Designing a minibinder against an Alteromonas YqcC family protein

A tryptophan marks the binding site on the YqcC family protein from Alteromonas, its broad ring set among other aromatic and aliphatic side chains on helices and loops. An 83-residue minibinder directed at this site was changed one swap at a time. All structures and binding outcomes described here were computed predictions, not measurements.

Target sequence: MDQAMQLLNTLEQQLRHAGLWSQHAPVQGVDSHVPFAADIMPFQQWLQFVLLPRLRELCEQDKPLPSMAVAPAAEMYLPDETAIIDTLTQLDRLAAGTEHD

Starting binder: MSLFKRKFLGFTKKEQEKIVEMVLEKAKTKPAKEIIKEVEKKLSKRIKKVEKQKGPITKDDELDVMLFIGLLLKEIKDFRKAN

Computed backbone of the complex, before any changes:
Amino acid sequence: MDQAMQLLNTLEQQLRHAGLWSQHAPVQGVDSHVPFAADIMPFQQWLQFVLLPRLRELCEQDKPLPSMAVAPAAEMYLPDETAIIDTLTQLDRLAAGTEHD
Amino acid sequence: MSLFKRKFLGFTKKEQEKIVEMVLEKAKTKPAKEIIKEVEKKLSKRIKKVEKQKGPITKDDELDVMLFIGLLLKEIKDFRKAN
Repeated sequence: MDQAMQLLNTLEQQLRHAGLWSQHAPVQGVDSHVPFAADIMPFQQWLQFVLLPRLRELCEQDKPLPSMAVAPAAEMYLPDETAIIDTLTQLDRLAAGTEHD
Repeated sequence: MSLFKRKFLGFTKKEQEKIVEMVLEKAKTKPAKEIIKEVEKKLSKRIKKVEKQKGPITKDDELDVMLFIGLLLKEIKDFRKAN
């Protein structure tokens, strides 16, 4: 079992448990060329509709995760979600392995 | 530096470094949320320019936007620990 995939599944369950999982994609991400930015899409929706699908795709293709620092963003946008922050911290560490240079 | 080693929304590596320098200078006096709002406006402006010229940004560009913000937040955090 891929450790990255296990962290991604844990993240989804944590989002669902916290009531942060949306049933519908944001309209702006579907119907317009309005630029995607954090002020258009809530951080938890970016996790759900952008981060998770992309990282799952990479894991399924056996490709490396990109260099990332998502946990610091979670500390700013979701400061009270310590479990989500911890999972993202582990994910950042996994992506930051010594061979990313 | 924790910046992308590639172009990102047309920002060269050098342009990304200038954004980091501006962010760290502002971090001396401003909270991270205020600084990131300024960066988001700069990114939104660039995205509109790119989309006008080349069509919709890609899924990888969408991912990179927030990854870039996260890396800037890490730079601010590291700067404040050192100072």

The binder met the target with its second and third helices. On helix 3, L63 and M66 lay against the tryptophan, target W46, while D60 and K77 formed salt bridges with target R54 and E75. On helix 2, E40 hydrogen-bonded to target Y77. Target residues are labelled as such throughout, and all others belong to the binder. Each variant was compared with the parent sequence, the best design up to that point.

1. With K48L, the binder likely ranked alongside the parent sequence. The helix 2 lysine had no lasting contact with the target, whereas leucine rested against target H33. The added contact brought no evident benefit, and lysine stayed.

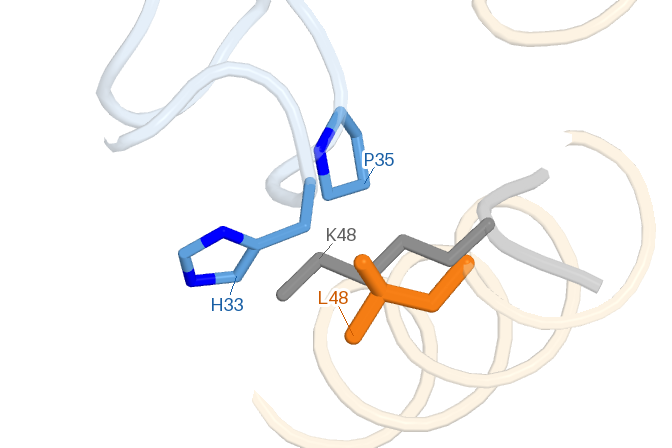
K48L is shown near target H33 and P35, with the old side chain gray, the new one orange and target residues blue. Dashes in these pictures mark polar contacts in a single prediction; the description keeps to bonds found in a majority of the models.

2. I69N was expected to weaken the complex. The helix 3 isoleucine only grazed target Y77, and asparagine made no consistent contact. Even at the fringe of the interface, a nonpolar side chain may have been useful, and asparagine is also a poor helix former.

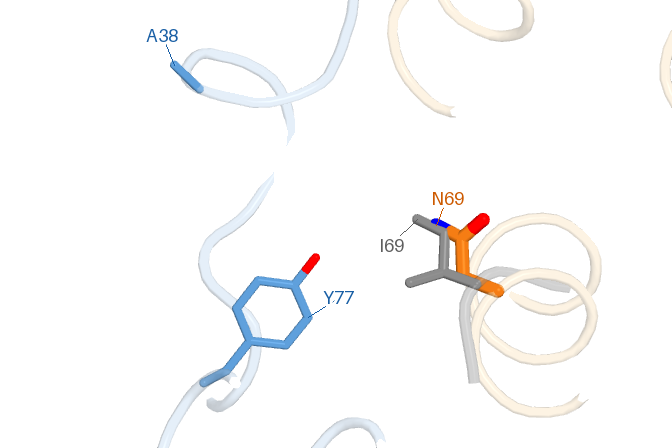
I69N is shown with target A38 and Y77.

3. E62Q likely favored complex formation. This helix 3 position kept its backbone hydrogen bond to target W46, and glutamine also settled against target F36 and V50. A neutral amide probably suited those nonpolar neighbors better than a charged carboxylate, which is costly to remove from water. The variant became the parent sequence.

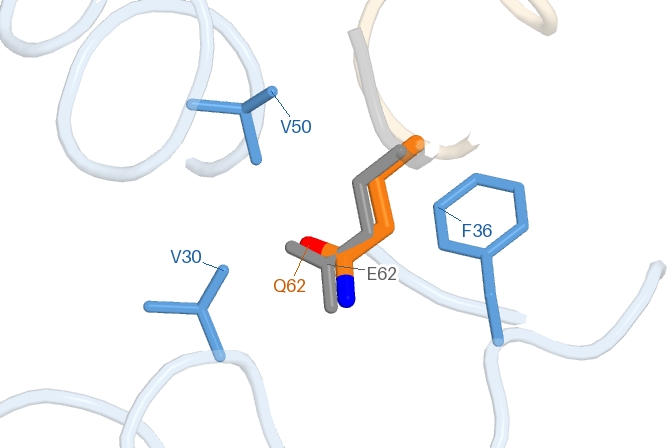
E62Q is shown with target V30, F36 and V50.

4. With L63R, the binder was predicted to rank below the parent sequence. Leucine had nestled among target W46, V50 and L51. Arginine still met target V50 but brought its positive charge close to target R54, which lost its salt bridge with D60. Repulsion and poorer hydrophobic packing plausibly both contributed.

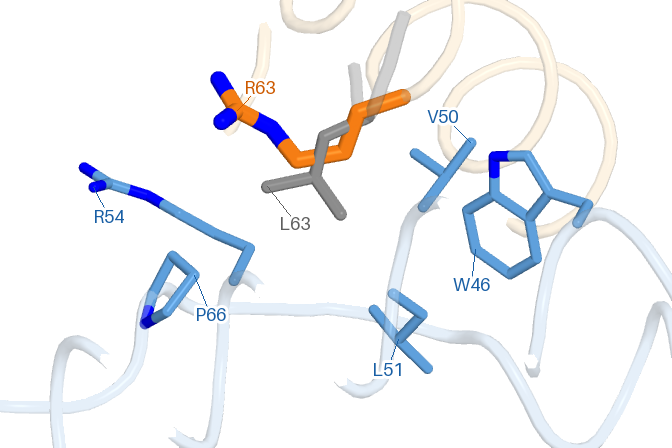
L63R is shown with target W46, V50, L51 and R54.

5. E40W was expected to weaken the complex greatly. Glutamate had supplied the hydrogen bond to target Y77, and with tryptophan the binder could not be placed reliably. The bulky ring presumably could not replace that bond or fit the space, though no dependable structure showed this.

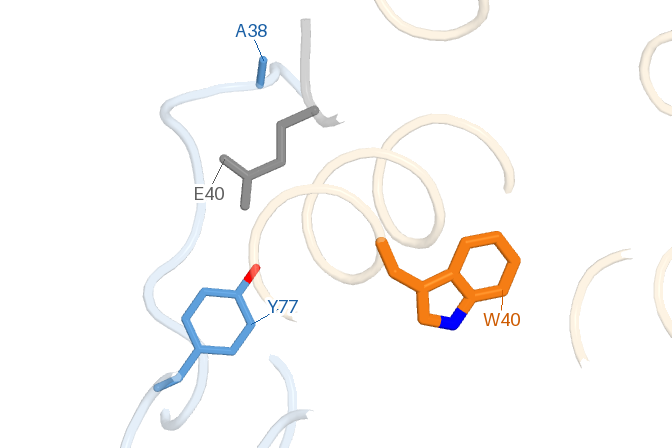
E40W is laid onto the parent's pose, beside target A38 and Y77.

6. E40D likely disfavored complex formation. Aspartate lay against target P35 instead of bonding to target Y77, and M66 also lost touch with that tyrosine. Because aspartate has the same charge but is one methylene shorter, reach appeared to matter here.

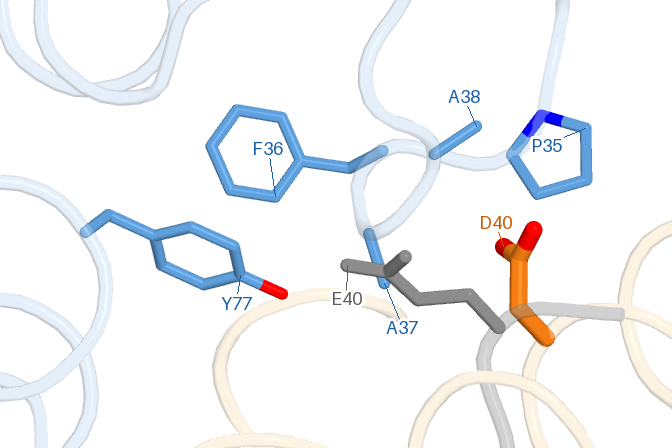
E40D is shown with target P35, F36, A37, A38 and Y77.

7. With L73F, the binder likely ranked below the parent sequence. Phenylalanine kept the helix 3 leucine's contacts with target P72, A73 and M76 and added target Y77. However, the binder moved: I36 left target M76, M66 left target Y77, and the backbone hydrogen bond between Q62 and target W46 disappeared. The larger ring seemed to gain its contact at the expense of the overall fit.

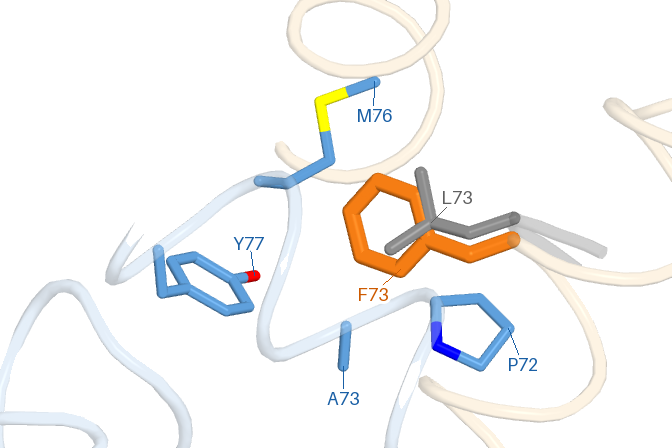
L73F is shown with target P72, A73, M76 and Y77.

8. V65L was expected to weaken the complex. Valine on helix 3 had leaned on target F36, but leucine, although larger, found no stable partner on the target. Valine's compact shape may have fitted this spot better.

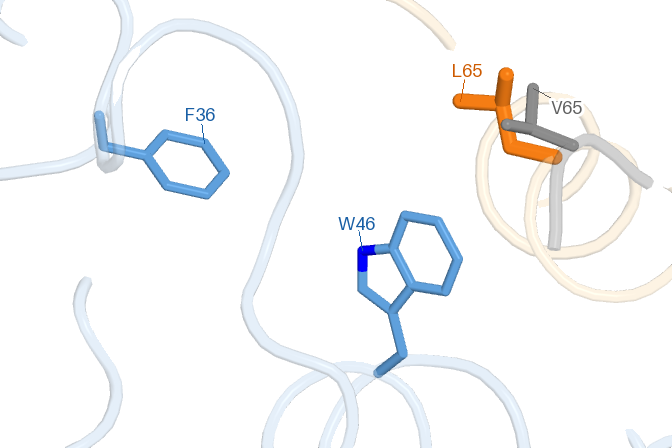
V65L is shown with target F36 and W46.

9. G70H was predicted to disfavor complex formation strongly. Glycine had skimmed target A69, P72 and A73, and the histidine variant yielded no trustworthy bound arrangement. Helix 3 probably passed too close to the target here to leave room for a ring.

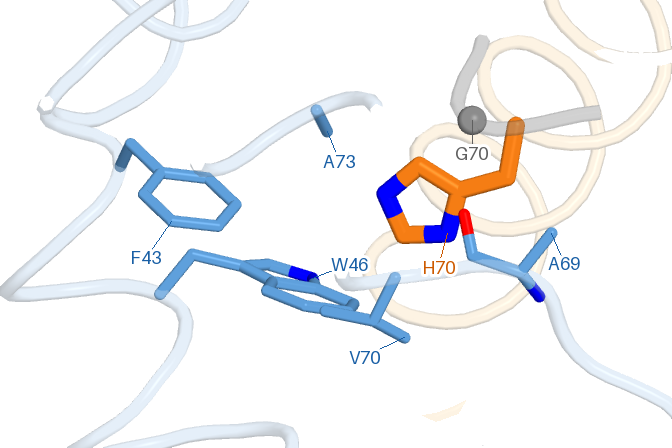
G70H is shown with target F43, W46, A69, V70 and A73.

10. With K7N, the binder likely ranked level with the parent sequence. Neither residue at this loop position engaged the target in a sustained way, consistent with the neutral result. The swap was not retained.

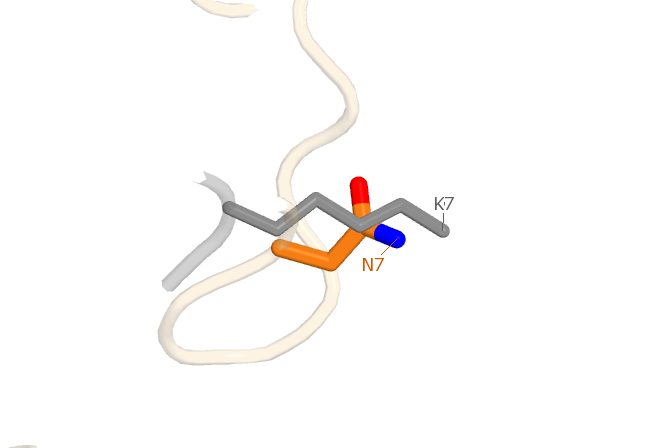
K7N is shown with no target residue near enough to draw.

11. I69N, now tried in the presence of Q62, was again expected to weaken the complex. Asparagine met target F36 this time, but the backbone hydrogen bond between Q62 and target W46 was lost, as was the contact between M66 and target Y77. Both results suggested that isoleucine helped support the surrounding interface.

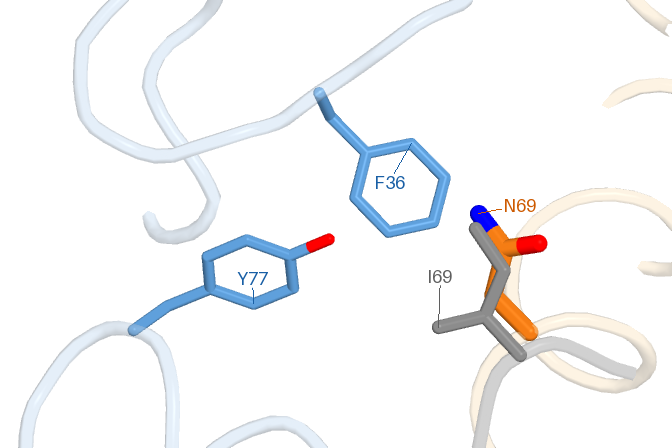
I69N is shown with target F36 and Y77.

12. L71F likely favored complex formation. Leucine on helix 3 had rested against target A69, whereas phenylalanine only brushed it, so the contacts did not explain the gain. The swap was carried forward, making E62Q+L71F the parent sequence.

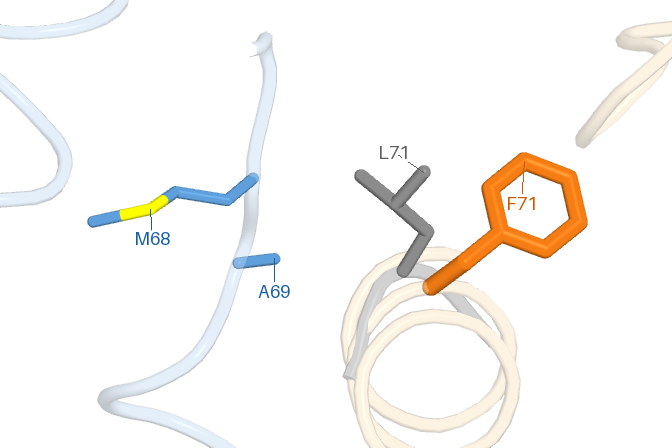
L71F is shown with target M68 and A69.

13. With L63T, the binder was predicted to rank far below the parent sequence. Threonine made only glancing contact with target W46 and V50 and no longer reached target L51, while L67 also parted from the tryptophan. Like the arginine variant, this pointed to a need for a sizeable nonpolar side chain at position 63.

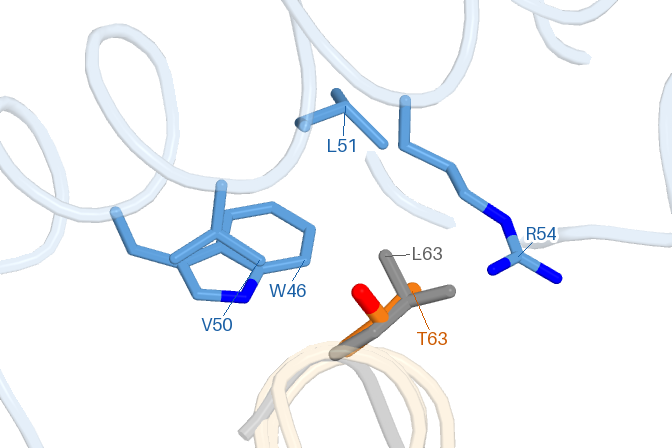
L63T is shown with target W46, V50, L51 and R54.

14. K59E was expected to leave the complex essentially unchanged. Both side chains, early in helix 3, lightly touched target V50. Glutamate also approached target R54 without forming a salt bridge, and L63 lost contact with target W46. Merely placing opposite charges near each other apparently gave no net advantage, and lysine stayed.

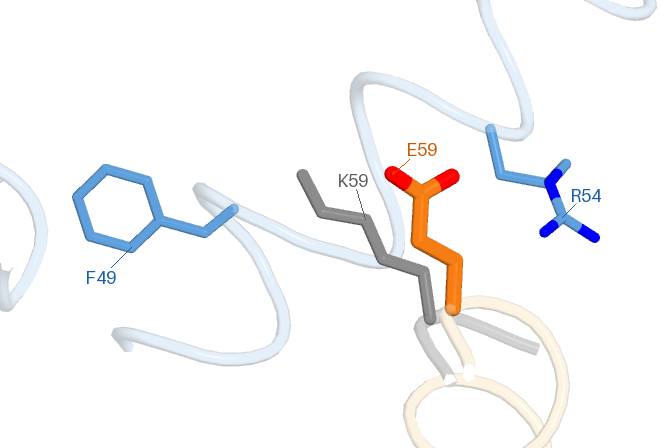
K59E is shown with target F49 and R54.

15. I47L likely favored complex formation. Isoleucine had met target F36 in the starting design but had no persistent contact in the current parent. Leucine lay against target A38 and D39, while E40 and L43 gained contact with target I40, and E51 with target A38. Moving the side chain's branch point away from the backbone may have let helix 2 settle along this target loop. The parent sequence became E62Q+L71F+I47L.

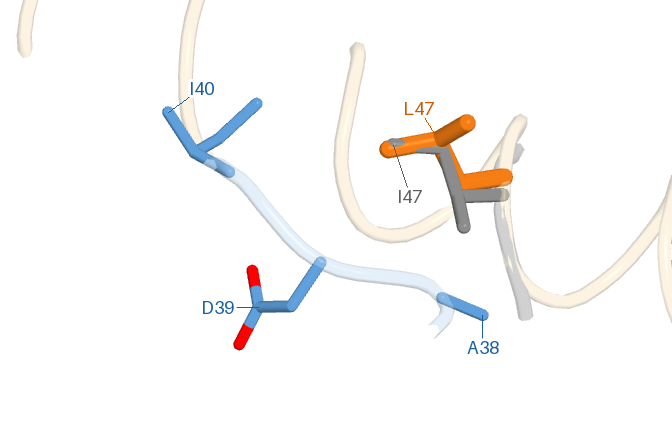
I47L is shown with target A38, D39 and I40.

16. With E40D, retried on this parent sequence, the binder likely ranked far lower. Aspartate met target A37, giving up both target I40 and the hydrogen bond to target Y77. The binder changed position, separating L43, S44 and L47 from target I40, D39 and A38, respectively. The shorter side chain perhaps cost more than before because more of the helix 2 interface now depended on it.

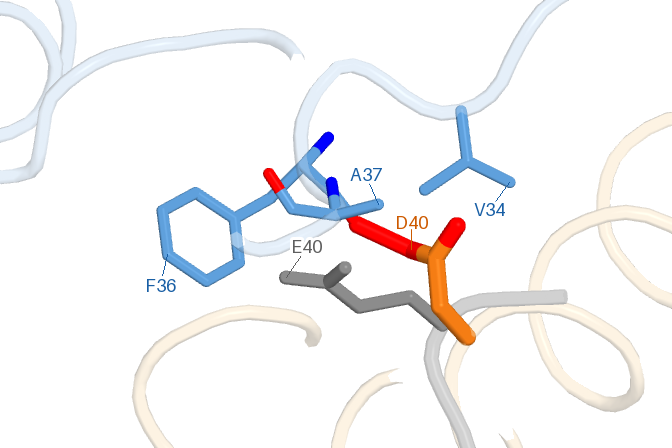
E40D is shown with target V34, F36 and A37, with the old binder laid onto the new pose.

17. S44W was expected to weaken the complex severely. Serine on helix 2 had hydrogen-bonded to target D39, whereas tryptophan held no regular contact, and the binder was displaced. Q62, V65 and L67 gained contacts with target V50, F36 and M68, but E40 and L43 lost target I40, and L47 lost target A38. The large ring probably pried helix 2 off the loop, outweighing the gains along helix 3.

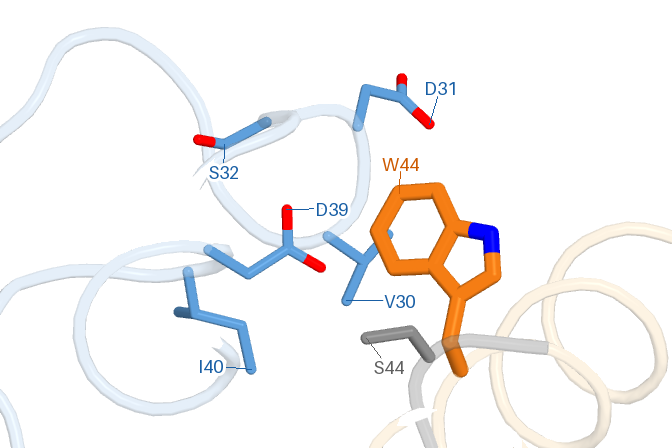
S44W is shown with target V30, D31, S32, D39 and I40.

The best design overall was I47L+E62Q+L71F. It was predicted to rank far above the starting binder, and its interface was modelled with confidence.

Final binder: MSLFKRKFLGFTKKEQEKIVEMVLEKAKTKPAKEIIKEVEKKLSKRLKKVEKQKGPITKDDQLDVMLFIGFLLKEIKDFRKAN

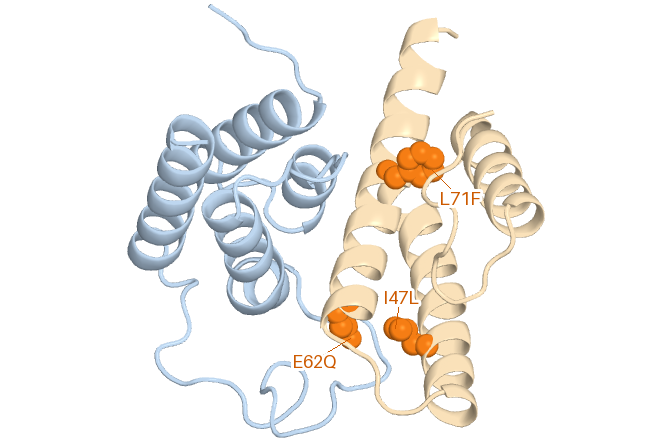
The final complex is shown with the target pale blue, the binder pale orange and the side chains of I47L+E62Q+L71F as orange spheres.

On helix 3, the predictions favored closely fitting nonpolar side chains around target W46. L63, M66 and L67 covered that ring, M66 and I69 met target Y77, and L73 lay against target P72, A73 and M76. Neutral glutamine was preferred to glutamate at position 62, where in the final model it touched target F36 and M41 and hydrogen-bonded to the backbone of target A37 and D39. Valine was preferred at 65, as was phenylalanine at 71, the latter for no visible reason. Salt bridges from D60 and K77 to target R54 and E75 flanked this face, though neither position was varied.

On helix 2, the predictions favored a glutamate at 40, long enough to reach target Y77, a small hydrogen-bonding serine at 44 facing target D39, and a leucine at 47 against the same target loop. They disfavored rings at 40, 44, 70 and 73, a shortened acid at 40, a positive or small polar residue at 63, and asparagine at 69.